# An antibody against a Bacillales disulfide oxidoreductase

How can an antibody grip a surface where negatively charged carboxylates lie among aromatic rings and hydrophobic side chains? Charged groups need partners when they lose their water, while nonpolar ones need a close fit. This site on a disulfide oxidoreductase from Bacillales poses both problems.

Target sequence: MSQSHPVIEVFGADIICASCVNAPSSKDTYEWLQAAISRKYPEQPFTIRYIDIEGVIDNERDQDYANRIQEDEFFYPLVLVNDEVVGEGYVQIKPVFTALESAGFVPTEE

Starting antibody Fv: VH: EVQLVESGGGLVQPGGSLRLSCAASGFTISDDAIHWVRQAPGKGLEWVAYIKASRGKTSYADSVKGRFTISADTSKNTAYLQMNSLRAEDTAVYYCARRSSGLPSGFLYWGQGTLVTVSS VL: DIQMTQSPSSLSASVGDRVTITCRASQSVDYALAWYQQKPGKAPKLLIYSASNLQSGVPSRFSGSRSGTDFTLTISSLQPEDFATYYCQQYLRLPWTFGQGTKVEIK

Predicted structure:
């Protein structure tokens, strides 16, 4: 039985919403998630990638999410773990950790 | 500051037509999707349609496809719901609604609603 | 289409009680779920988005959680102003769909 590493995806854009006081940028969310996951689950491999919704997108699945964000079905940053949407806008860490633990991650503390 | 005001509701016979308006202020209607959500008396909420004018995108619930048309007039900052071939089951309060831009994702902004009654 | 089933359809509770309302999706909606409060004659008011995120200005006694396709709205200590009908809504896939509603009555 083979297992692949979890994949976290952050769909984002450079512009911070003008009405969103103190909101982190999409890149800040990407970096914060990478750091937080590494701290909670040391030495447990994962892939995290950033998708610019206004950039060149080379596959239909990512383009579909990017289009839906631009059509106001979701707000950026949109975060997925193993193809599940776990948050949008101001992303909370608990749903991300829950999704990773469902995929087999084990936290360092009990 | 964001406001949505519906108008155009009223009494109409089955098979008739009615056009609802959703006047927007505090934002530019072409920049954000506008949705219609309806609620039959004493019943729950039903999503009806949306328009994202700047993307040329519309979508409709199956219950209204072919009968209802959503549109926008950017010069008046107003969205419209043209309702044709009305049926008794279309009787409802019709709300226009908008999702927040940025952080929140649900329907944050709603109008007060306009009542459509389809009755002989 | 994704069907959202709420339970219970109504409940009565006393001020101070913990109240839970559940919403089940017919298929995965991921975390793309919102909760609304609606008082008679008024438009719905957004309480929770992304299953567990509290909307600004909503009292902290409201919370949301997810277990698979089951979602829960909790009011930790019911207040008189919480008399209302509550709706869940999925927004993962069009057409967006609402639960049938749960009416909360204060004893």
């Amino acid at each position: 039985m083979s297992q692949s590493h979890p994949v976290i995806e952050v769909f984002g854009a450079d512009i911070i919403c003008a009405s969103c006081v103190n909101a982190p940028s999409s890149k800040d969310t990407y970096e914060w998630l990478q750091a937080a996951i590494s701290r909670k689950y040391p030495e447990q491999p994962f892939t995290i990638r950033y998708i610019d919704i206004e950039g060149v997108i080379d596959n239909e699945r990512d383009q579909d999410y990017a289009n839906r964000i631009q059509e106001d079905e979701f707000f950026y940053p949109l975060v997925l773990v193993n193809d599940e949407v776990v948050g949008e806008g101001y992303v909370q860490i608990k749903p991300v950790f829950t999704a990773l633990e469902s995929a087999g991650f084990v936290p360092t503390e009990e | 500051e964001v406001q949505l005001v519906e108008s155009g509701g009223g009494l109409v016979q089955p098979g008739g037509s009615l056009r609802l308006s959703c006047a927007a202020s505090g934002f530019t209607i072409s920049d954000d999707a506008i949705h219609w959500v309806r609620q039959a008396p004493g019943k729950g909420l039903e999503w009806v349609a949306y328009i994202k004018a700047s993307r040329g995108k519309t979508s409709y619930a199956d219950s209204v496809k072919g009968r209802f048309t959503i549109s926008a007039d950017t010069s008046k900052n107003t969205a419209y719901l043209q309702m044709n071939s009305l049926r008794a089951e279309d009787t409802a309060v019709y709300y226009c609604a908008r999702r927040s831009s940025g952080l929140p994702s649900g329907f944050l902004y709603w109008g007060q609603g306009t009542l459509v009654t389809v009755s002989s | 289409d994704i069907q959202m089933t709420q339970s219970p359809s109504s409940l009565s509770a006393s001020v101070g009680d913990r109240v839970t309302i559940t919403c089940r999706a017919s298929q995965s909606v991921d975390y793309a779920l919102a909760w609304y409060q609606q008082k008679p004659g008024k438009a719905p008011k957004l309480l929770i988005y992304s299953a567990s995120n509290l909307q600004s200005g909503v009292p902290s006694r409201f919370s949301g959680s997810r277990s698979g396709t089951d979602f829960t709205l909790t009011i930790s200590s019911l207040q008189p102003e919480d008399f209302a009908t509550y709706y869940c809504q999925q927004y993962l896939r069009l057409p967006w769909t609402f639960g049938q509603g749960t009416k909360v009555e204060i004893k």

HC and LC mark the antibody's heavy and light chains, each numbered sequentially; all other residues are the target's. The structures, and whether each mutation strengthens or weakens binding, are computed predictions that no measurement has confirmed. Each round mutates the best design so far and is compared with it.

## LC CDR1 and the target's strand

Q: What does LC Asp30→Pro do?

A: Predicted affinity is far lower, and the start is retained. LC Asp30 sits near the like-charged Glu84, but packs against it and Val85 and hydrogen-bonds to the Val85 backbone. Proline cannot donate a hydrogen bond and constrains the loop, which may explain why no reliable pose emerges.

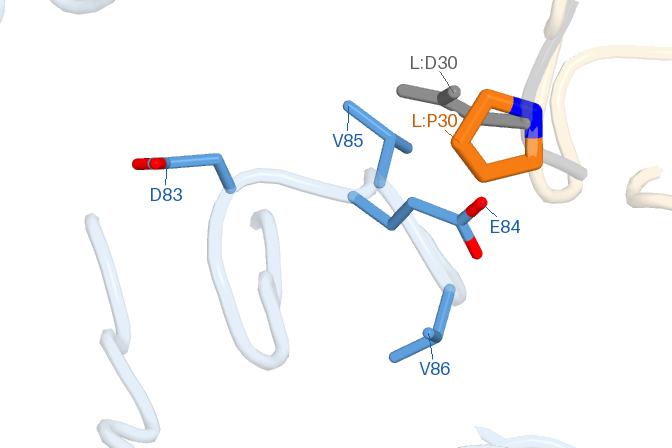
LC Asp30→Pro near Glu84 and Val85, with the old side chain gray, the new orange and target residues blue. Throughout, dashed lines are the polar contacts of just the one model drawn; the text goes by what most predictions agree on, which may be fewer bonds.

Q: How does LC Asp30→Ile fare with LC Ser52→Asp?

A: The pair underperforms badly in silico and is dropped. Isoleucine makes the strand contact nonpolar, while aspartate adds charge where CDR2 grazes Gln92 and Pro95. With the pose uncertain, neither can be singled out.

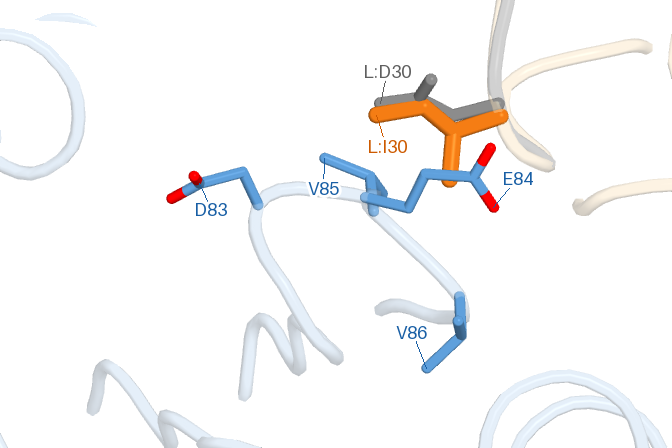
LC Asp30→Ile near Glu84 and Val85.

Q: What about LC Asp30→Ser with LC Tyr31→Asn?

A: This is a much poorer predicted binder, with no dependable pose, so the start stays. LC Tyr31 pairs backbone to backbone with Val85 and rests against Val85, Val86 and Pro95. Smaller polar residues probably cover this hydrophobic patch poorly.

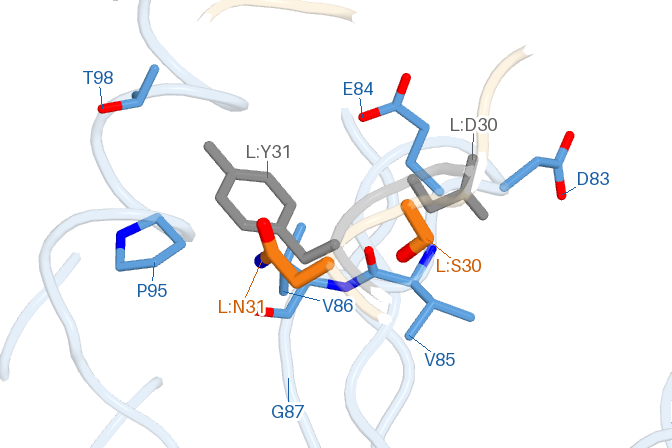
LC Asp30→Ser and Tyr31→Asn near Val85, Val86 and Pro95.

## The CDR3 loops and their neighbours

Q: What follows from HC Ser100→Ile?

A: It outperforms the start in silico and is kept. Either residue only brushes Phe75, so local contact does not explain the gain. The pose shifts: HC Arg55 gains a salt bridge to Asp72, HC Ser101 meets Phe75, and LC Tyr31 reaches Ala99. HC Ala33 loses its hold on Asp72, but like-charged HC Asp32 also moves clear of it.

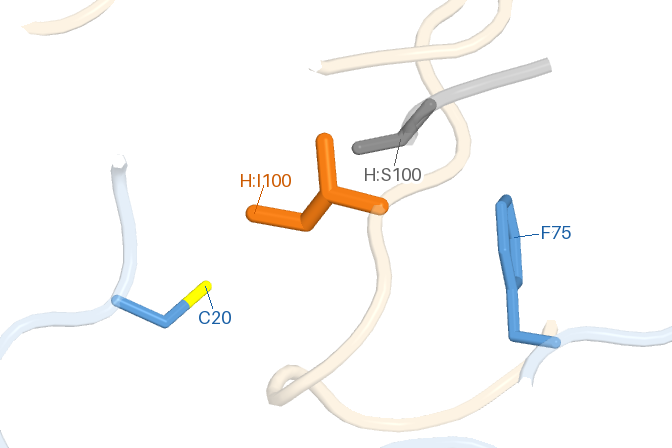
HC Ser100→Ile near Cys20 and Phe75.

Q: And HC Gly102→His with LC Leu94→Arg?

A: Predicted affinity is higher, and both carry forward. Histidine packs against Cys20, which glycine hardly reached. Arginine keeps leucine's contact with Glu73 and adds a backbone hydrogen bond. Added bulk and a positive charge near an acid are both plausible contributors.

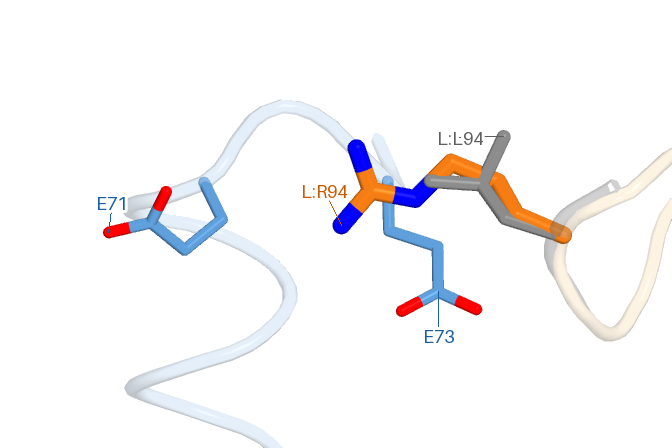
LC Leu94→Arg near Glu71 and Glu73.

Q: What happens with HC Ser101→Asp plus LC Ser50→Arg, Leu92→Val and Arg94→Lys?

A: The set is predicted to be very damaging and is discarded. The original residues respectively contact Phe75 and Tyr90, Val86 and Pro95, Arg68 and Phe74, and Glu73. Charging two small serines may disrupt their fit, but no trustworthy pose shows this.

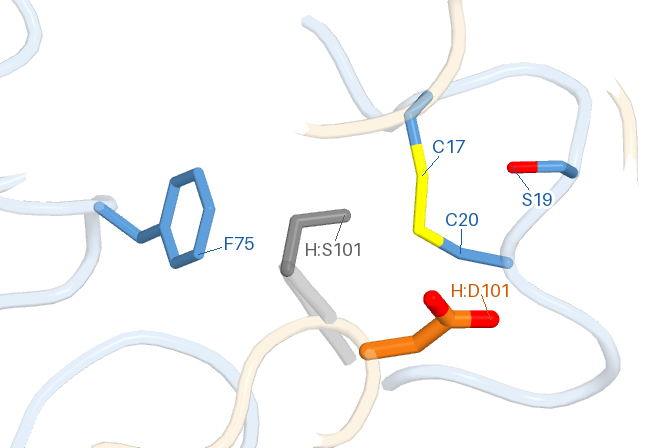
HC Ser101→Asp near Cys20 and Phe75.

Q: How does LC Asp30→Ile do alongside LC Arg94→Tyr?

A: Together they are expected to hurt greatly, and neither is kept. They alter the Val85 and Glu73 contacts at once, removing a charge from each. The binder cannot be placed reliably, leaving the cause open.

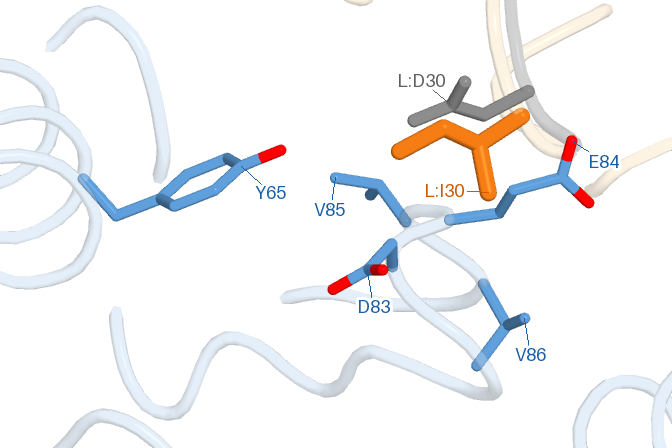
LC Asp30→Ile near Glu84 and Val85.

Q: What is the effect of LC Leu92→Ile?

A: It is predicted to be tolerated, without gain, so leucine stays. Both isomers pack against Phe74 and Val85 and make a backbone hydrogen bond to Arg68, suggesting some freedom in hydrophobic shape.

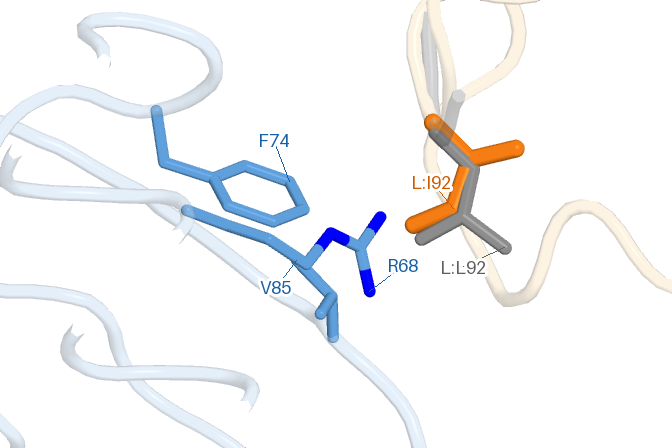
LC Leu92→Ile near Arg68, Phe74 and Val85.

Q: What about HC Ile100→Ser with HC Ser105→Asp?

A: The pair is predicted to be advantageous and becomes the best design so far. The restored serine still just grazes Phe75. Aspartate trades a hydrogen bond and packing with Glu88 for a like-charge approach, so these contacts do not account for the improvement.

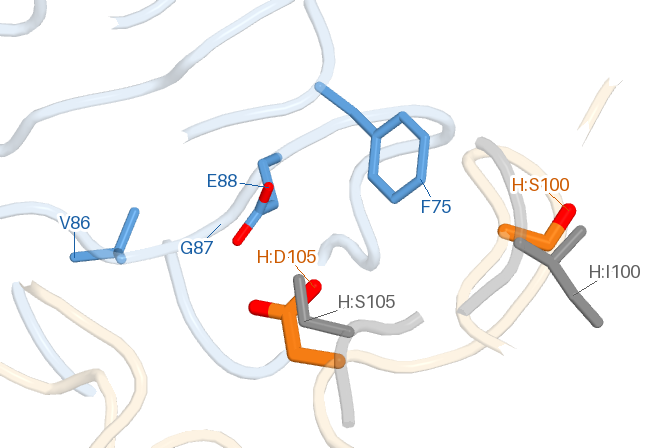
HC Ile100→Ser and Ser105→Asp near Phe75 and Glu88.

## The CDR1 loops and their neighbours

Q: What does HC Ala33→Ser do?

A: Predicted affinity is about the same, and alanine stays. Both residues scarcely reach Phe75, and the added hydroxyl finds no target partner in this pose.

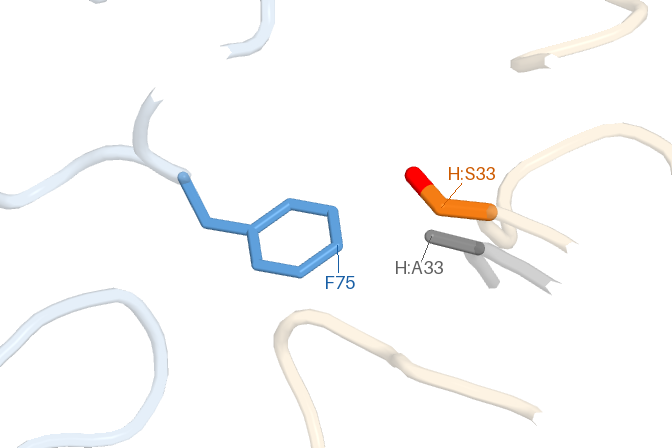
HC Ala33→Ser near Phe75.

Q: How do HC Asp31→Ile and Tyr50→Trp fare with LC Asp30→Glu and Tyr91→His?

A: They underperform severely in silico and are dropped. HC Asp31 hydrogen-bonds to Ser19, and HC Tyr50 to the Glu71 and Asp72 backbone; the replacements lack their carboxylate and hydroxyl. LC Asp30 lengthens beside Glu84, while LC Tyr91 has little contact to lose. The uncertain pose leaves their shares unresolved.

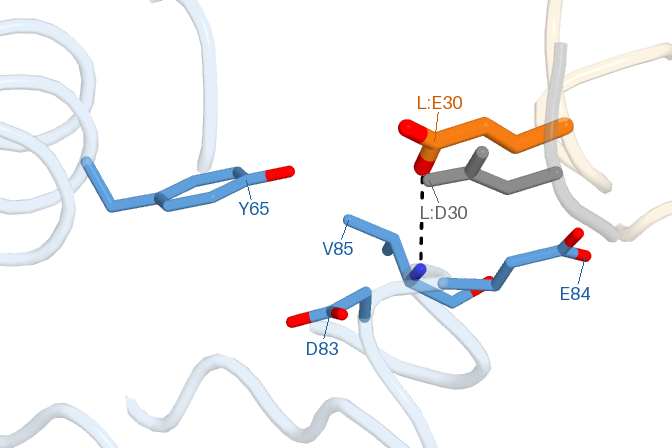
LC Asp30→Glu near Glu84 and Val85.

Q: And HC Asp105→Glu with LC Asp30→Asn, Tyr31→Asn and Arg93→Ser?

A: Predicted affinity is much lower, no convincing pose appears, and the set is rejected. The acid near Glu88 lengthens, while like charges beside Glu84 and Arg68 vanish. Any relief may be outweighed by losing the tyrosine's packing on Val86 and Ala99.

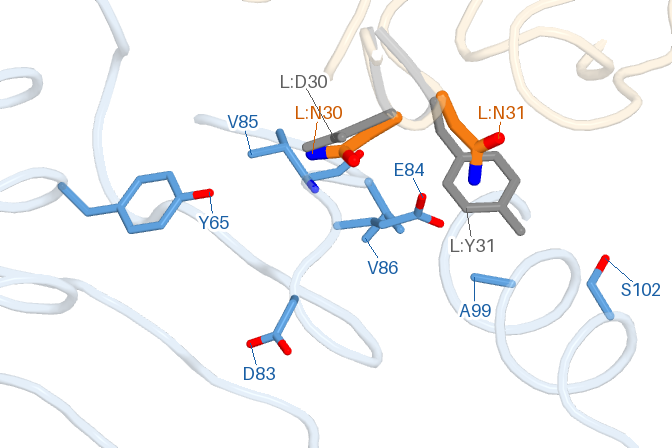
LC Asp30→Asn and Tyr31→Asn near Glu84, Val85 and Val86.

Q: What does LC Tyr31→Gln do alone?

A: It gives a far poorer predicted binder, so tyrosine stays. Glutamine loses the backbone pairing with Val85 and the Ala99 contact, and only skims the strand. LC Asp30 also loses its Val85 packing, and LC Ser50 its hydrogen bond to Val86. The ring appears to seat this whole region.

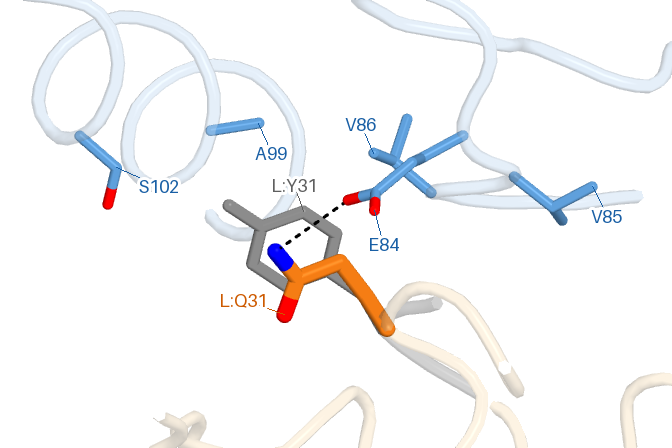
LC Tyr31→Gln near Val85, Val86 and Ala99.

## LC CDR3 and the Arg68 helix

Q: What comes of LC Arg93→Lys?

A: Predicted affinity is lower, and arginine remains. It packs against Arg68 despite their shared charge, whereas lysine hardly reaches Arg68 or Glu73. Flat guanidinium groups can stack, which may be what lysine misses.

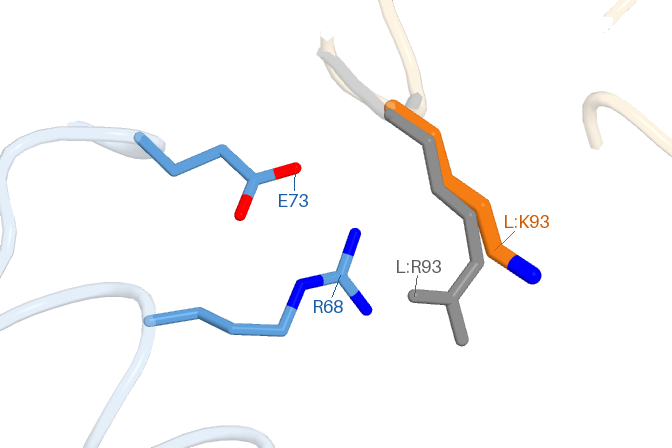
LC Arg93→Lys near Arg68 and Glu73.

Q: What about LC Ser52→Gly, Asn53→Asp, Leu92→Phe and Arg93→Asn?

A: The combination is expected to hurt badly and is set aside. It trims a faint Thr98 contact, puts charge against Pro95, adds bulk by Phe74 and shortens the partner of Arg68. No credible pose reveals which matters most.

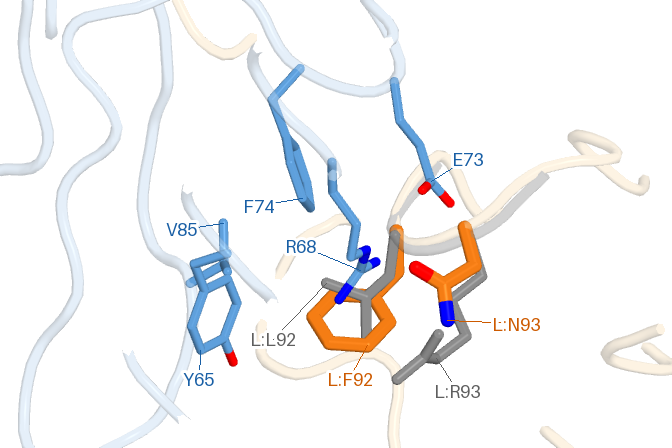
LC Leu92→Phe and Arg93→Asn near Arg68 and Phe74.

Q: And LC Arg93→Gly alone?

A: It greatly underperforms in silico, with no settled pose, and is dropped. Glycine removes the like charge, but also the side chain that lay against Arg68, and may loosen the loop. As with lysine, packing seems to matter more than repulsion.

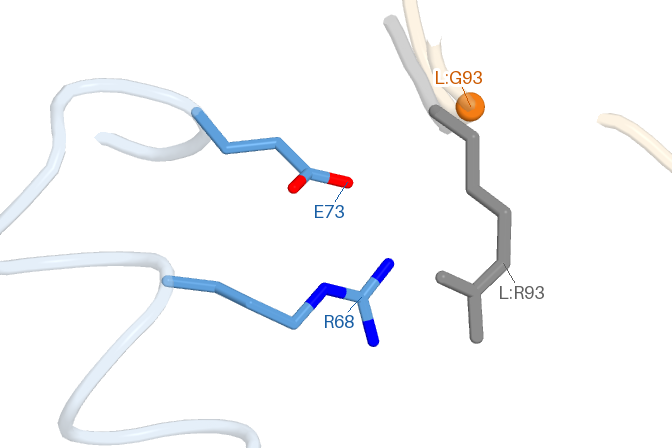
LC Arg93→Gly near Arg68 and Glu73.

## HC CDR3 and the surrounding loops

Q: What is the effect of HC Arg99→Leu?

A: It is predicted to be highly damaging, so arginine stays. Arginine both lies against Phe75 and forms a salt bridge with Glu88. Leucine could offer only the packing, a likely reason that the pose becomes unreliable.

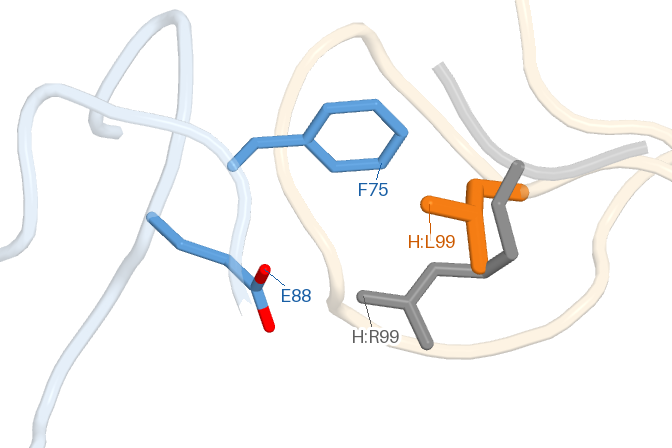
HC Arg99→Leu near Phe75 and Glu88.

Q: How do HC Ala33→Ser, Leu103→Pro and Pro104→Ala fare with LC Tyr91→Arg?

A: They yield a better predicted binder and are kept. The pose shifts, and CDR3 positions that lacked steady contact engage: HC Pro103 with Phe75, Gly89 and Tyr90, and HC Ala104 with Ser19 and Cys20. Moving the proline may reshape the loop.

HC Ser33, neutral on its own earlier, now hydrogen-bonds to Asp72, while LC Arg91 makes only glancing contact. HC Arg55 gains a salt bridge to Glu71, though HC Asp31 lets go of Cys17 and Ser19. No single mutation can take the credit.

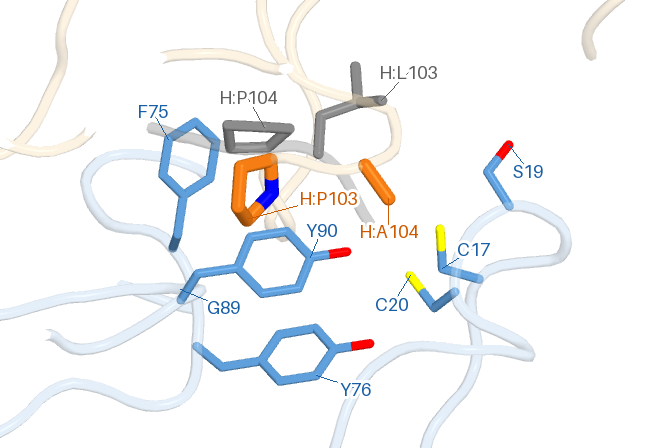
HC Leu103→Pro and Pro104→Ala near Ser19, Cys20, Phe75 and Tyr90.

## The whole interface

This last variant is the best overall, with a confidently modelled interface and far higher predicted affinity than the start. It carries HC Ser33, His102, Pro103, Ala104 and Asp105, plus LC Arg91 and Arg94.

Final design: VH: EVQLVESGGGLVQPGGSLRLSCAASGFTISDDSIHWVRQAPGKGLEWVAYIKASRGKTSYADSVKGRFTISADTSKNTAYLQMNSLRAEDTAVYYCARRSSHPADGFLYWGQGTLVTVSS VL: DIQMTQSPSSLSASVGDRVTITCRASQSVDYALAWYQQKPGKAPKLLIYSASNLQSGVPSRFSGSRSGTDFTLTISSLQPEDFATYYCQQRLRRPWTFGQGTKVEIK

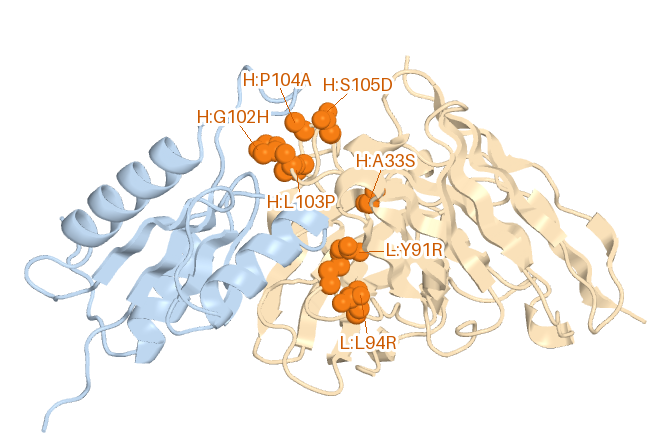
The final complex, with the target pale blue, the binder pale orange and side chains that differ from the start as orange spheres.

The predictions favor positive and polar partners for the acidic stretch from Glu71 to Glu73: HC Lys52, Arg55 and Ser33, and LC Arg94. They also favor HC Arg99, which ends up against Phe75 and the Asp72 backbone. Around Cys20, Phe75, Tyr76 and Tyr90, they favor a close-fitting CDR3 with HC His102, Pro103 and Ala104, although these were tested only in combinations.

Along the strand, the predictions favor aromatic LC Tyr31 beside Asp30, with leucine or isoleucine at LC 92 against Phe74 and LC Arg93 beside Arg68. They argue against trading LC Tyr31 for a smaller polar residue, making HC Arg99 nonpolar, or removing a like charge without considering its other contacts: every tested variant that replaces LC Asp30 or Arg93 is a poorer predicted binder.